# Reshaping a minibinder against a DUF1460 protein

The target is a DUF1460 domain-containing protein from Spirosomataceae: MKKIYLLFILLPFCALAQDAQTIERILSQELPSDKGEKMITLASNFLGRPYIASTLEGNKEELKCRLDGFDCYTLVETTTALYLCKQKGYDSYEAFLDQMQLLRYRDGIIDGYTSRIHYFFEWAKRAEEKGYLQDVGSTIGVKNNKKINFMSTHRQYYSAFKTNNEVWEDIKYMEEDLAEFPFYYIPKDQYKAKKSQLKHGDIIAFTSNLGGLDVNHEGMVYIKNGEVHFLHASSEEKKVIISTETLETYMNRIPKHNGLMVLRMN

The starting binder has 84 residues: MSFDLSGASEDSFDEVLSAMKEVADSHGDDVDPSKVKDINDLFALFLYLIKKGRLTDEEYDAFLDYLIHNDPEEFGPSSSIDLD

Co-folded model of the target and the binder:
């Protein structure tokens, strides 16, 4: 048997082995004792990785976990899965994938496009219900009474249901169920008074001025020299960065952001 | 004004701004176009027109489509948005 043929057959497994090695190396790191420092240490493994949109999209809904690049959502979710693995003493790639599936899909059940959690505020609430984190905005913010239905009212932007009425109806039903979920945030004009209550490693999401949309962008609080910055996959900078501007300056210059959700890992 | 942004480009910025100003003028709103220098300013004008109830469904769709395709900070909060 020629060893060259075995090598070519193994190329897809080499990519999976690379991801497994990356995850297991990260999970073998000793982390600081502070919870926020743990989050930032884990996320910092991805600094400089490219911004890549739409990595979860495809013809078949399945668990996809890319490490070669991130958007704002996949960066926060991957970091959270790693944190939960460390917290539970899990150190395998398979355990990481299990955590990703539990975070991304309601009860970890993959059943078509609609079974994936698409709205951040639902992701946050379900993660809180599982005891993974707490919604700080419920304490220091206010309730946002906005109806969340952006996906069903803008179907032209979603290839999964642009022309598929069955999936579109499923999305509409899902959005109606979300009306019972609490949506808490710090309004932009209240941020200056509340920013001292943010902690290093907090998960953040910038809430939207667009009708029907919960959030525009996500990241993690990064406090340096007493100033609040954030770690995120930046489409402006085309990579994972720690912001050079403060969170306050960033949020104030972007009109589509109207405030901030804040989550804290348990 | 009839407005079509199919295949929007950077050259369309002035066309979108002019169209938004026409909408504002038709409702008696005083918009200074010299204050609209970049995509964020244009987004702010769009949000103003929405808040005031100035847009038809067709105008909303056209303006939002331009903004979505040209905003340097993509709609990252939903990784499900598929612009292409």
């Amino acid at each position: 048997m020629k060893k060259i043929y075995l090598l070519f057959i193994l190329l897809p497994f080499c990519a999976l082995a690379q991801d497994a090695q990356t995850i297991e190396r990260i999970l073998s790191q000793e982390l600081p004792s502070d919870k926020g420092e743990k989050m930032i240490t884990l996320a910092s493994n991805f600094l400089g990785r490219p911004y890549i949109a739409s990595t979860l999209e495809g013809n078949k809904e399945e668990l996809k976990c890319r490490l070669d690049g991130f958007d704002c959502y996949t960066l926060v979710e991957t970091t959270t899965a790693l944190y939960l693995c460390k917290q539970k003493g899990y150190d395998s790639y398979e355990a990481f994938l299990d955590q990703m599936q539990l975070l991304r899909y309601r009860d970890g059940i993959i059943d078509g496009y609609t079974s994936r959690i698409h709205y951040f505020f639902e992701w946050a609430k379900r993660a809180e219900e599982k005891g993974y984190l707490q919604d700080v905005g419920s304490t220091i913010g206010v309730k946002n009474n906005k109806k969340i239905n952006f996906m069903s009212t803008h179907r032209q932007y979603y290839s999964a249901f642009k022309t598929n009425n069955e999936v579109w109806e499923d999305i509409k039903y899902m959005e109606e169920d979300l009306a019972e979920f609490p949506f808490y945030y710090i309004p932009k004009d209240q941020y200056k008074a509340k920013k001292s209550q943010l902690k290093h490693g907090d998960i953040i999401a910038f809430t939207s001025n667009l009708g029907g949309l919960d959030v525009n962008h996500e990241g993690m609080v990064y406090i340096k020299n007493g100033e609040v910055h954030f770690l995120h996959a930046s489409s402006e900078e085309k990579k994972v960065i720690i912001s050079t501007e403060t969170l306050e300056t960033y949020m104030n210059r972007i009109p589509k952001h109207n405030g901030l959700m804040v989550l804290r890992m348990n | 004004m009839s407005f079509d942004l199919s295949g929007a480009s950077e050259d369309s910025f002035d066309e979108v701004l002019s169209a938004m100003k026409e909408v504002a003028d038709s409702h008696g709103d005083d918009v200074d176009p010299s204050k609209v220098k970049d995509i964020n300013d244009l987004f702010a004008l769009f949000l103003y027109l929405i808040k005031k109830g100035r847009l038809t469904d067709e105008e909303y769709d056209a303006f939002l489509d331009y903004l979505i395709h040209n905003d340097p900070e993509e709609f990252g909060p939903s990784s499900s948005i598929d612009l292409d």

The binder's second helix lies against target P255, K256 and L210, and its third against target H154 and Y157. Its C-terminal loop runs past target S235, N216 and H118 toward S159. All structures are computed, and every effect comes from comparing predicted interfaces, with nothing measured. Each round mutates the incumbent, the best binder so far.

## The helices and the adjoining loop

Round 1 combines N40V, F46V, Y60S and D82W. Binder N40 rests on target P255 and F46 grazes target L210, while Y60 and D82 hydrogen-bond to target H154 and to Y157 and S159, respectively. Given these mutations, the binder is predicted to bind far worse. No reliable pose emerges, so the cause cannot be located.

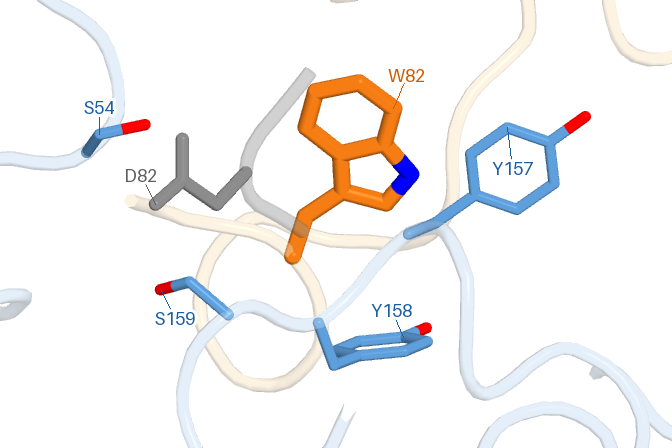
D82W, laid onto the earlier pose near target Y157 and S159, with the old side chain gray, the new one orange and target residues blue. Only one of the repeated predictions is pictured each time, with dashes for its possible hydrogen bonds; the text follows the consensus of the predictions, so the two can differ.

Round 2 tries A44I, P72N, P77Y and S80I. Binder A44 touches target P255, P72 meets target S235 and E236, P77 sits on target V215, and S80 hydrogen-bonds to target E57 and H118. Introducing the set lowers predicted affinity. Y77 reaches target Y73 and F120, but N72 makes little contact and I80 gives up the serine's bonds. The added packing may not repay those losses.

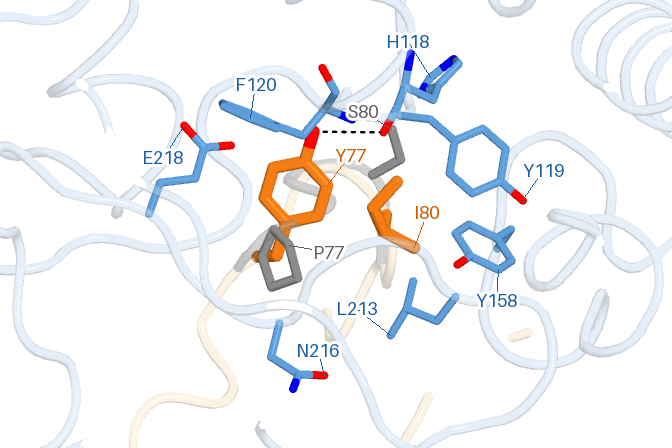
P77Y and S80I near target H118, Y119, F120 and E218.

Round 3 makes N40G, D71N, F75L and D82K. Binder N40 and D82 hold the contacts described above, D71 forms a salt bridge with target K256, and F75 covers target L210 and L213. Note on this set: it greatly weakens modelled affinity. L75 keeps both leucine contacts, but G40 almost leaves target P255, N71 offers only a neutral hydrogen bond, and K82 loses target S159. These losses plausibly add up.

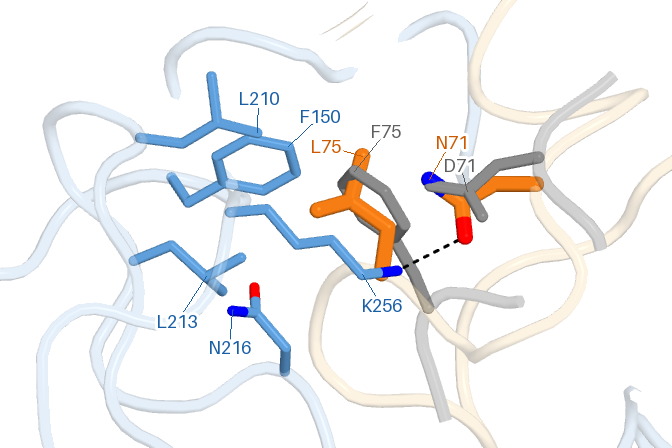
F75L and D71N near target L210, L213 and K256.

Round 4 brings F46H, P72L, E73Q and G76P. Binder F46 and P72 lie by target L210 and S235, respectively. Binder E73 bonds to target H217 close to the like-charged E236, and G76 pairs backbones with target N216. The predicted outcome is a large loss of affinity. The pose shifts, Q73 bonds to target E236, L72 makes little contact, and H46 and P76 make none that persists. Proline lacks an amide hydrogen and restricts the backbone, which may spoil the N216 pairing.

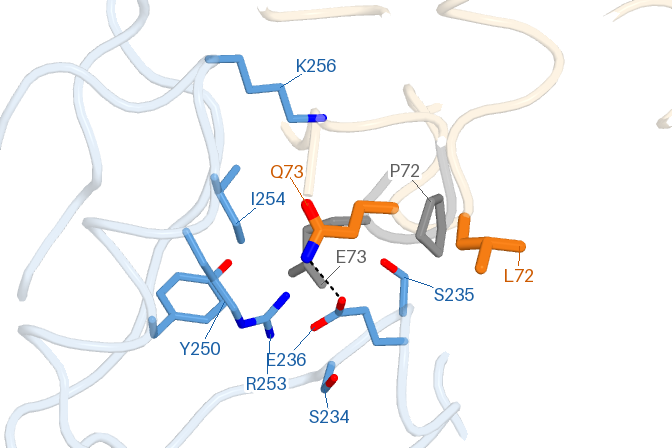
E73Q and P72L near target S235, E236 and K256.

Round 5 tests N40S, L47Q and D71E. Binder N40 and L47 share target P255, with L47 also on target N209, and D71 pairs with target K256. The variant's predicted grip is far looser. Its placement is too uncertain to explain why, though all three mutations disturb the same patch.

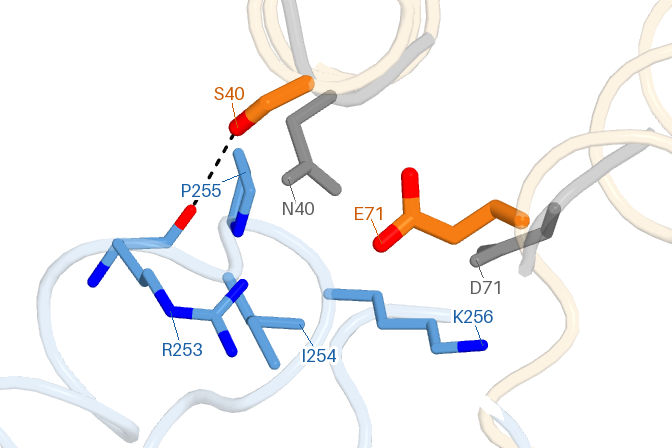
N40S and D71E near target P255 and K256.

## The loop along the target's aromatic residues

Round 6 introduces S26A, F75L and P77R. Binder S26 has no lasting target contact, F75 lies on target L210 and L213, and P77 on target V215. With these, the binder is predicted to bind better, and the variant becomes the incumbent. L75 adds target N216 and K256, R77 reaches target Y73, and A26 stays out of contact. The loop may fit more closely, but no mutation earns individual credit, and F75L also featured in round 3.

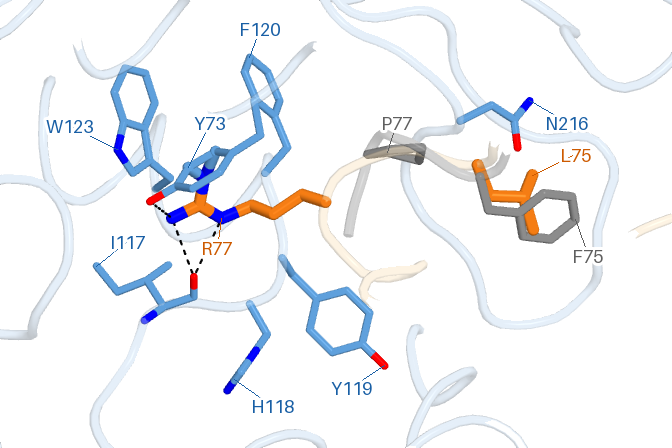
P77R and F75L near target Y73, H118, F120 and N216.

Round 7 combines G7N, H69K, R77H and S78P. Binder G7 and H69 lack stable contacts, R77 touches target Y73, and S78 skims target H118 and its neighbors. Introducing them keeps predicted affinity about level, so the incumbent stays. H77 settles on target Y119 and P78 on target H118, apparently trading one modest set of contacts for another.

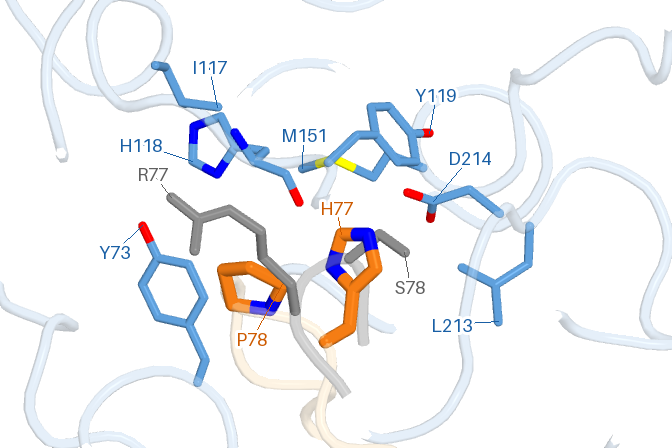
R77H and S78P near target Y73, H118 and Y119.

Round 8 makes D65S, E73D, E74L and I81D. Binder D65 hydrogen-bonds to target Y157, E73 lies near target E236, E74 bonds to target Y51 and S235, and I81 rests on target F150, Y157 and Y158. Note on this set: it improves computed affinity, and all four mutations carry forward.

The pose shifts. D73 hydrogen-bonds to target Y51, H217 and S235, while L74 packs against target L210 and K256. S65 leans on target Y157, and D81 bonds to target Y157 and S159 despite the nearby acid E57. Plausibly the shorter acid at 73 escapes repulsion from target E236 while leucine finds a nonpolar surface, although their contributions cannot be separated.

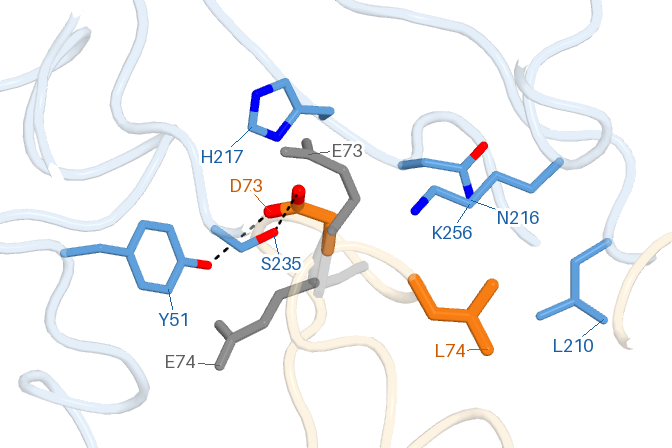
E73D and E74L, with the old binder laid onto the new pose, near target Y51, L210, H217 and S235.

Round 9 tries S2K, S79G and S80A. Binder S2 has no regular partner, S79 hydrogen-bonds to target Y73, and S80 touches target Y157 and Y158. The predicted outcome is essentially unchanged affinity, and the mutations are dropped. G79 loses the bond, while A80 keeps target Y157 and binder D82 joins it there. These serine hydroxyls seem to add little.

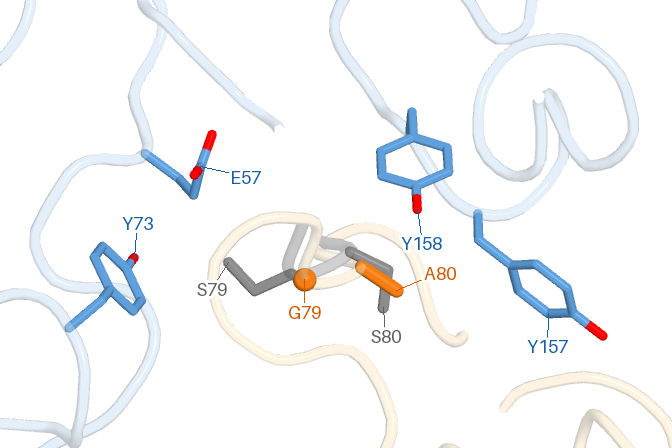
S80A and S79G near target Y73, Y157 and Y158.

## Helix packing and loop contacts in the shifted pose

Round 10 brings N40L, F43L, L47S and S65N. Binder N40 and F43 lie on target P255, with F43 also on target K256, while L47 meets target N209 and S65 meets target Y157. This variant's modelled grip is much looser. L40, L43 and N65 only brush the target, and S47 moves to target P255. The second helix probably loses its close fit as the aromatic ring and the leucine at 47 go.

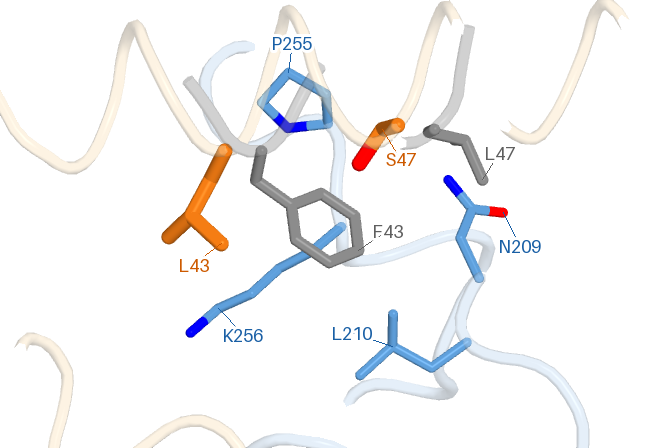
L47S and F43L near target N209, P255 and K256.

Round 11 tests D73E, R77H and S78P. Binder D73 bonds to target Y51, H217 and S235. R77 now lies among target Y73, H118, Y119, F120 and W123, with salt bridges to target E77 and E218, and S78 pairs backbones with target H118. So mutated, the binder is expected to bind worse. E73 retains only target H217, H77 lacks the salt bridges, and P78 disengages. R77H and S78P were tolerated in round 7, so the cost may come from the longer acid, from the new pose demanding more of 77 and 78, or both.

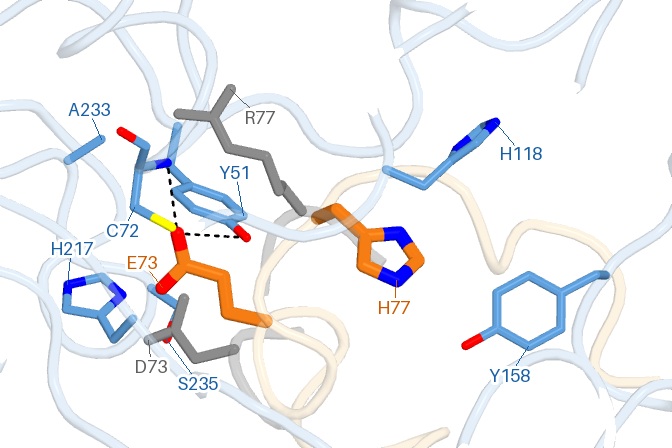
R77H and D73E near target Y51, H118, H217 and S235.

Round 12 combines L5F, I68A, R77G and D81V. Binder L5 has no stable contact, I68 packs against target Y157, R77 holds its aromatic and acidic partners, and D81 bonds to target Y157 and S159. Introducing these leaves predicted affinity about the same, and the incumbent stands. A68 nearly loses contact, G77 takes over the backbone pairing with target N216, and V81 finds target S54 and Y158. Loop rearrangement may compensate, so the arginine's extensive network appears dispensable.

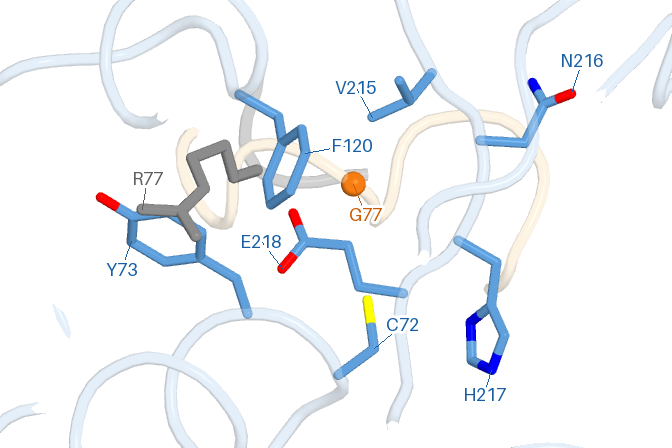
R77G near target Y73, F120, N216 and E218.

Round 13 makes N40T, D61Y, L64R and L74M. Binder N40 touches target P255, D61 has a backbone-mediated bond to target Y157, L64 sits among target F150, Y157 and L210, and L74 lies on target L210 and K256. Note on this set: it sharply weakens predicted affinity. No dependable pose results. Placing a charge in the nonpolar site at 64 is a plausible but unisolated cause.

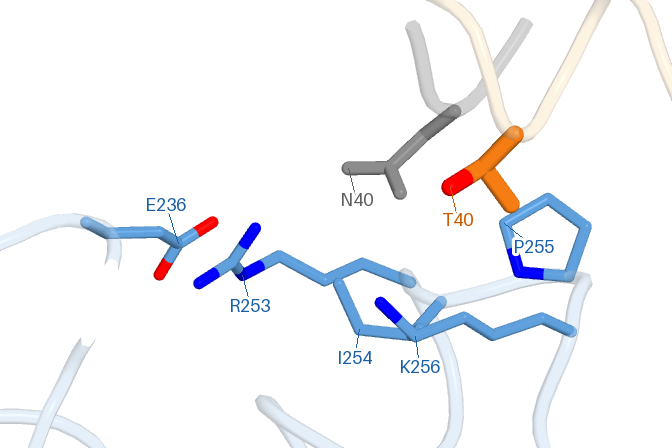
N40T, laid onto the earlier pose, near target R253, P255 and K256.

Round 14 tries R77K, D81E and L83T. Binder R77 and D81 have the partners described above, and L83 grazes target Y157. The predicted outcome is a loss of affinity. K77 keeps target Y73 and H118 without the salt bridges, and E81 and T83 lose steady contact. Since glycine and valine were tolerated at 77 and 81, the problem may be losing contacts without comparable replacements.

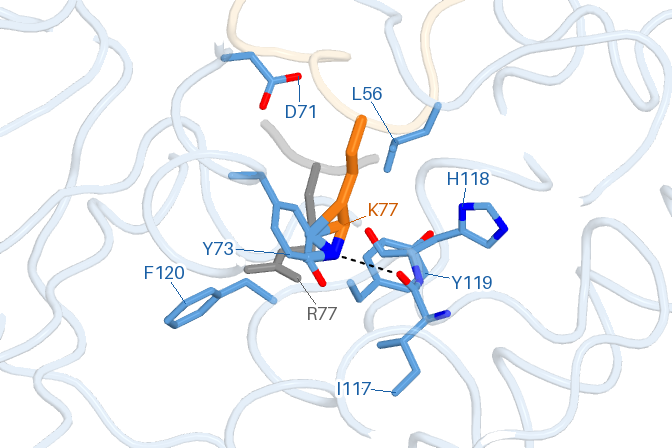
R77K near target Y73, H118 and F120.

## The resulting interface

The best design comes from round 8 and carries S26A, D65S, E73D, E74L, F75L, P77R and I81D. It is predicted to bind better than the start, with a confidently modelled interface.

Its sequence: MSFDLSGASEDSFDEVLSAMKEVADAHGDDVDPSKVKDINDLFALFLYLIKKGRLTDEEYDAFLSYLIHNDPDLLGRSSSDDLD

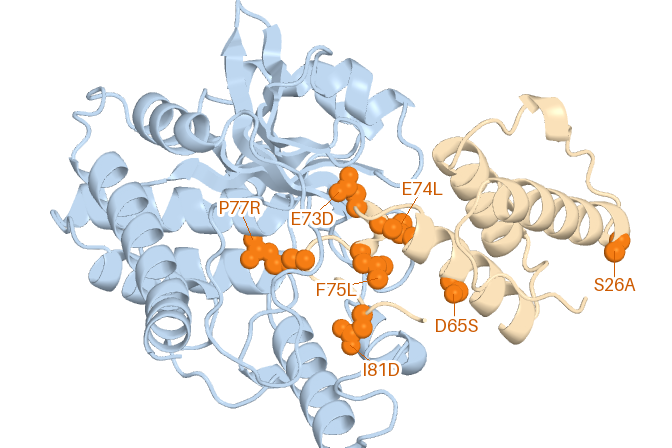
The final complex, with the target pale blue, the binder pale orange and side chains that differ from the start as orange spheres.

The predictions favor keeping binder N40, F43 and L47 against target N209, P255 and K256, and a nonpolar residue at 64 among target F150, Y157 and L210. Every variant changing N40 fares far worse, though none changes it alone. In the loop, they favor D71 opposite target K256, a short acid at 73 for target Y51, H217 and S235, leucines at 74 and 75, and glycine at 76 beside target N216.

Arginine at 77 and aspartate at 81 suit their sites, but glycine and valine can stand in together, and 79 and 80 accept small residues. The predictions discourage polar replacements at 47 and 64, proline at 76, and longer acids at 71, 73 and 81, with the caveat that each was tested only alongside other mutations.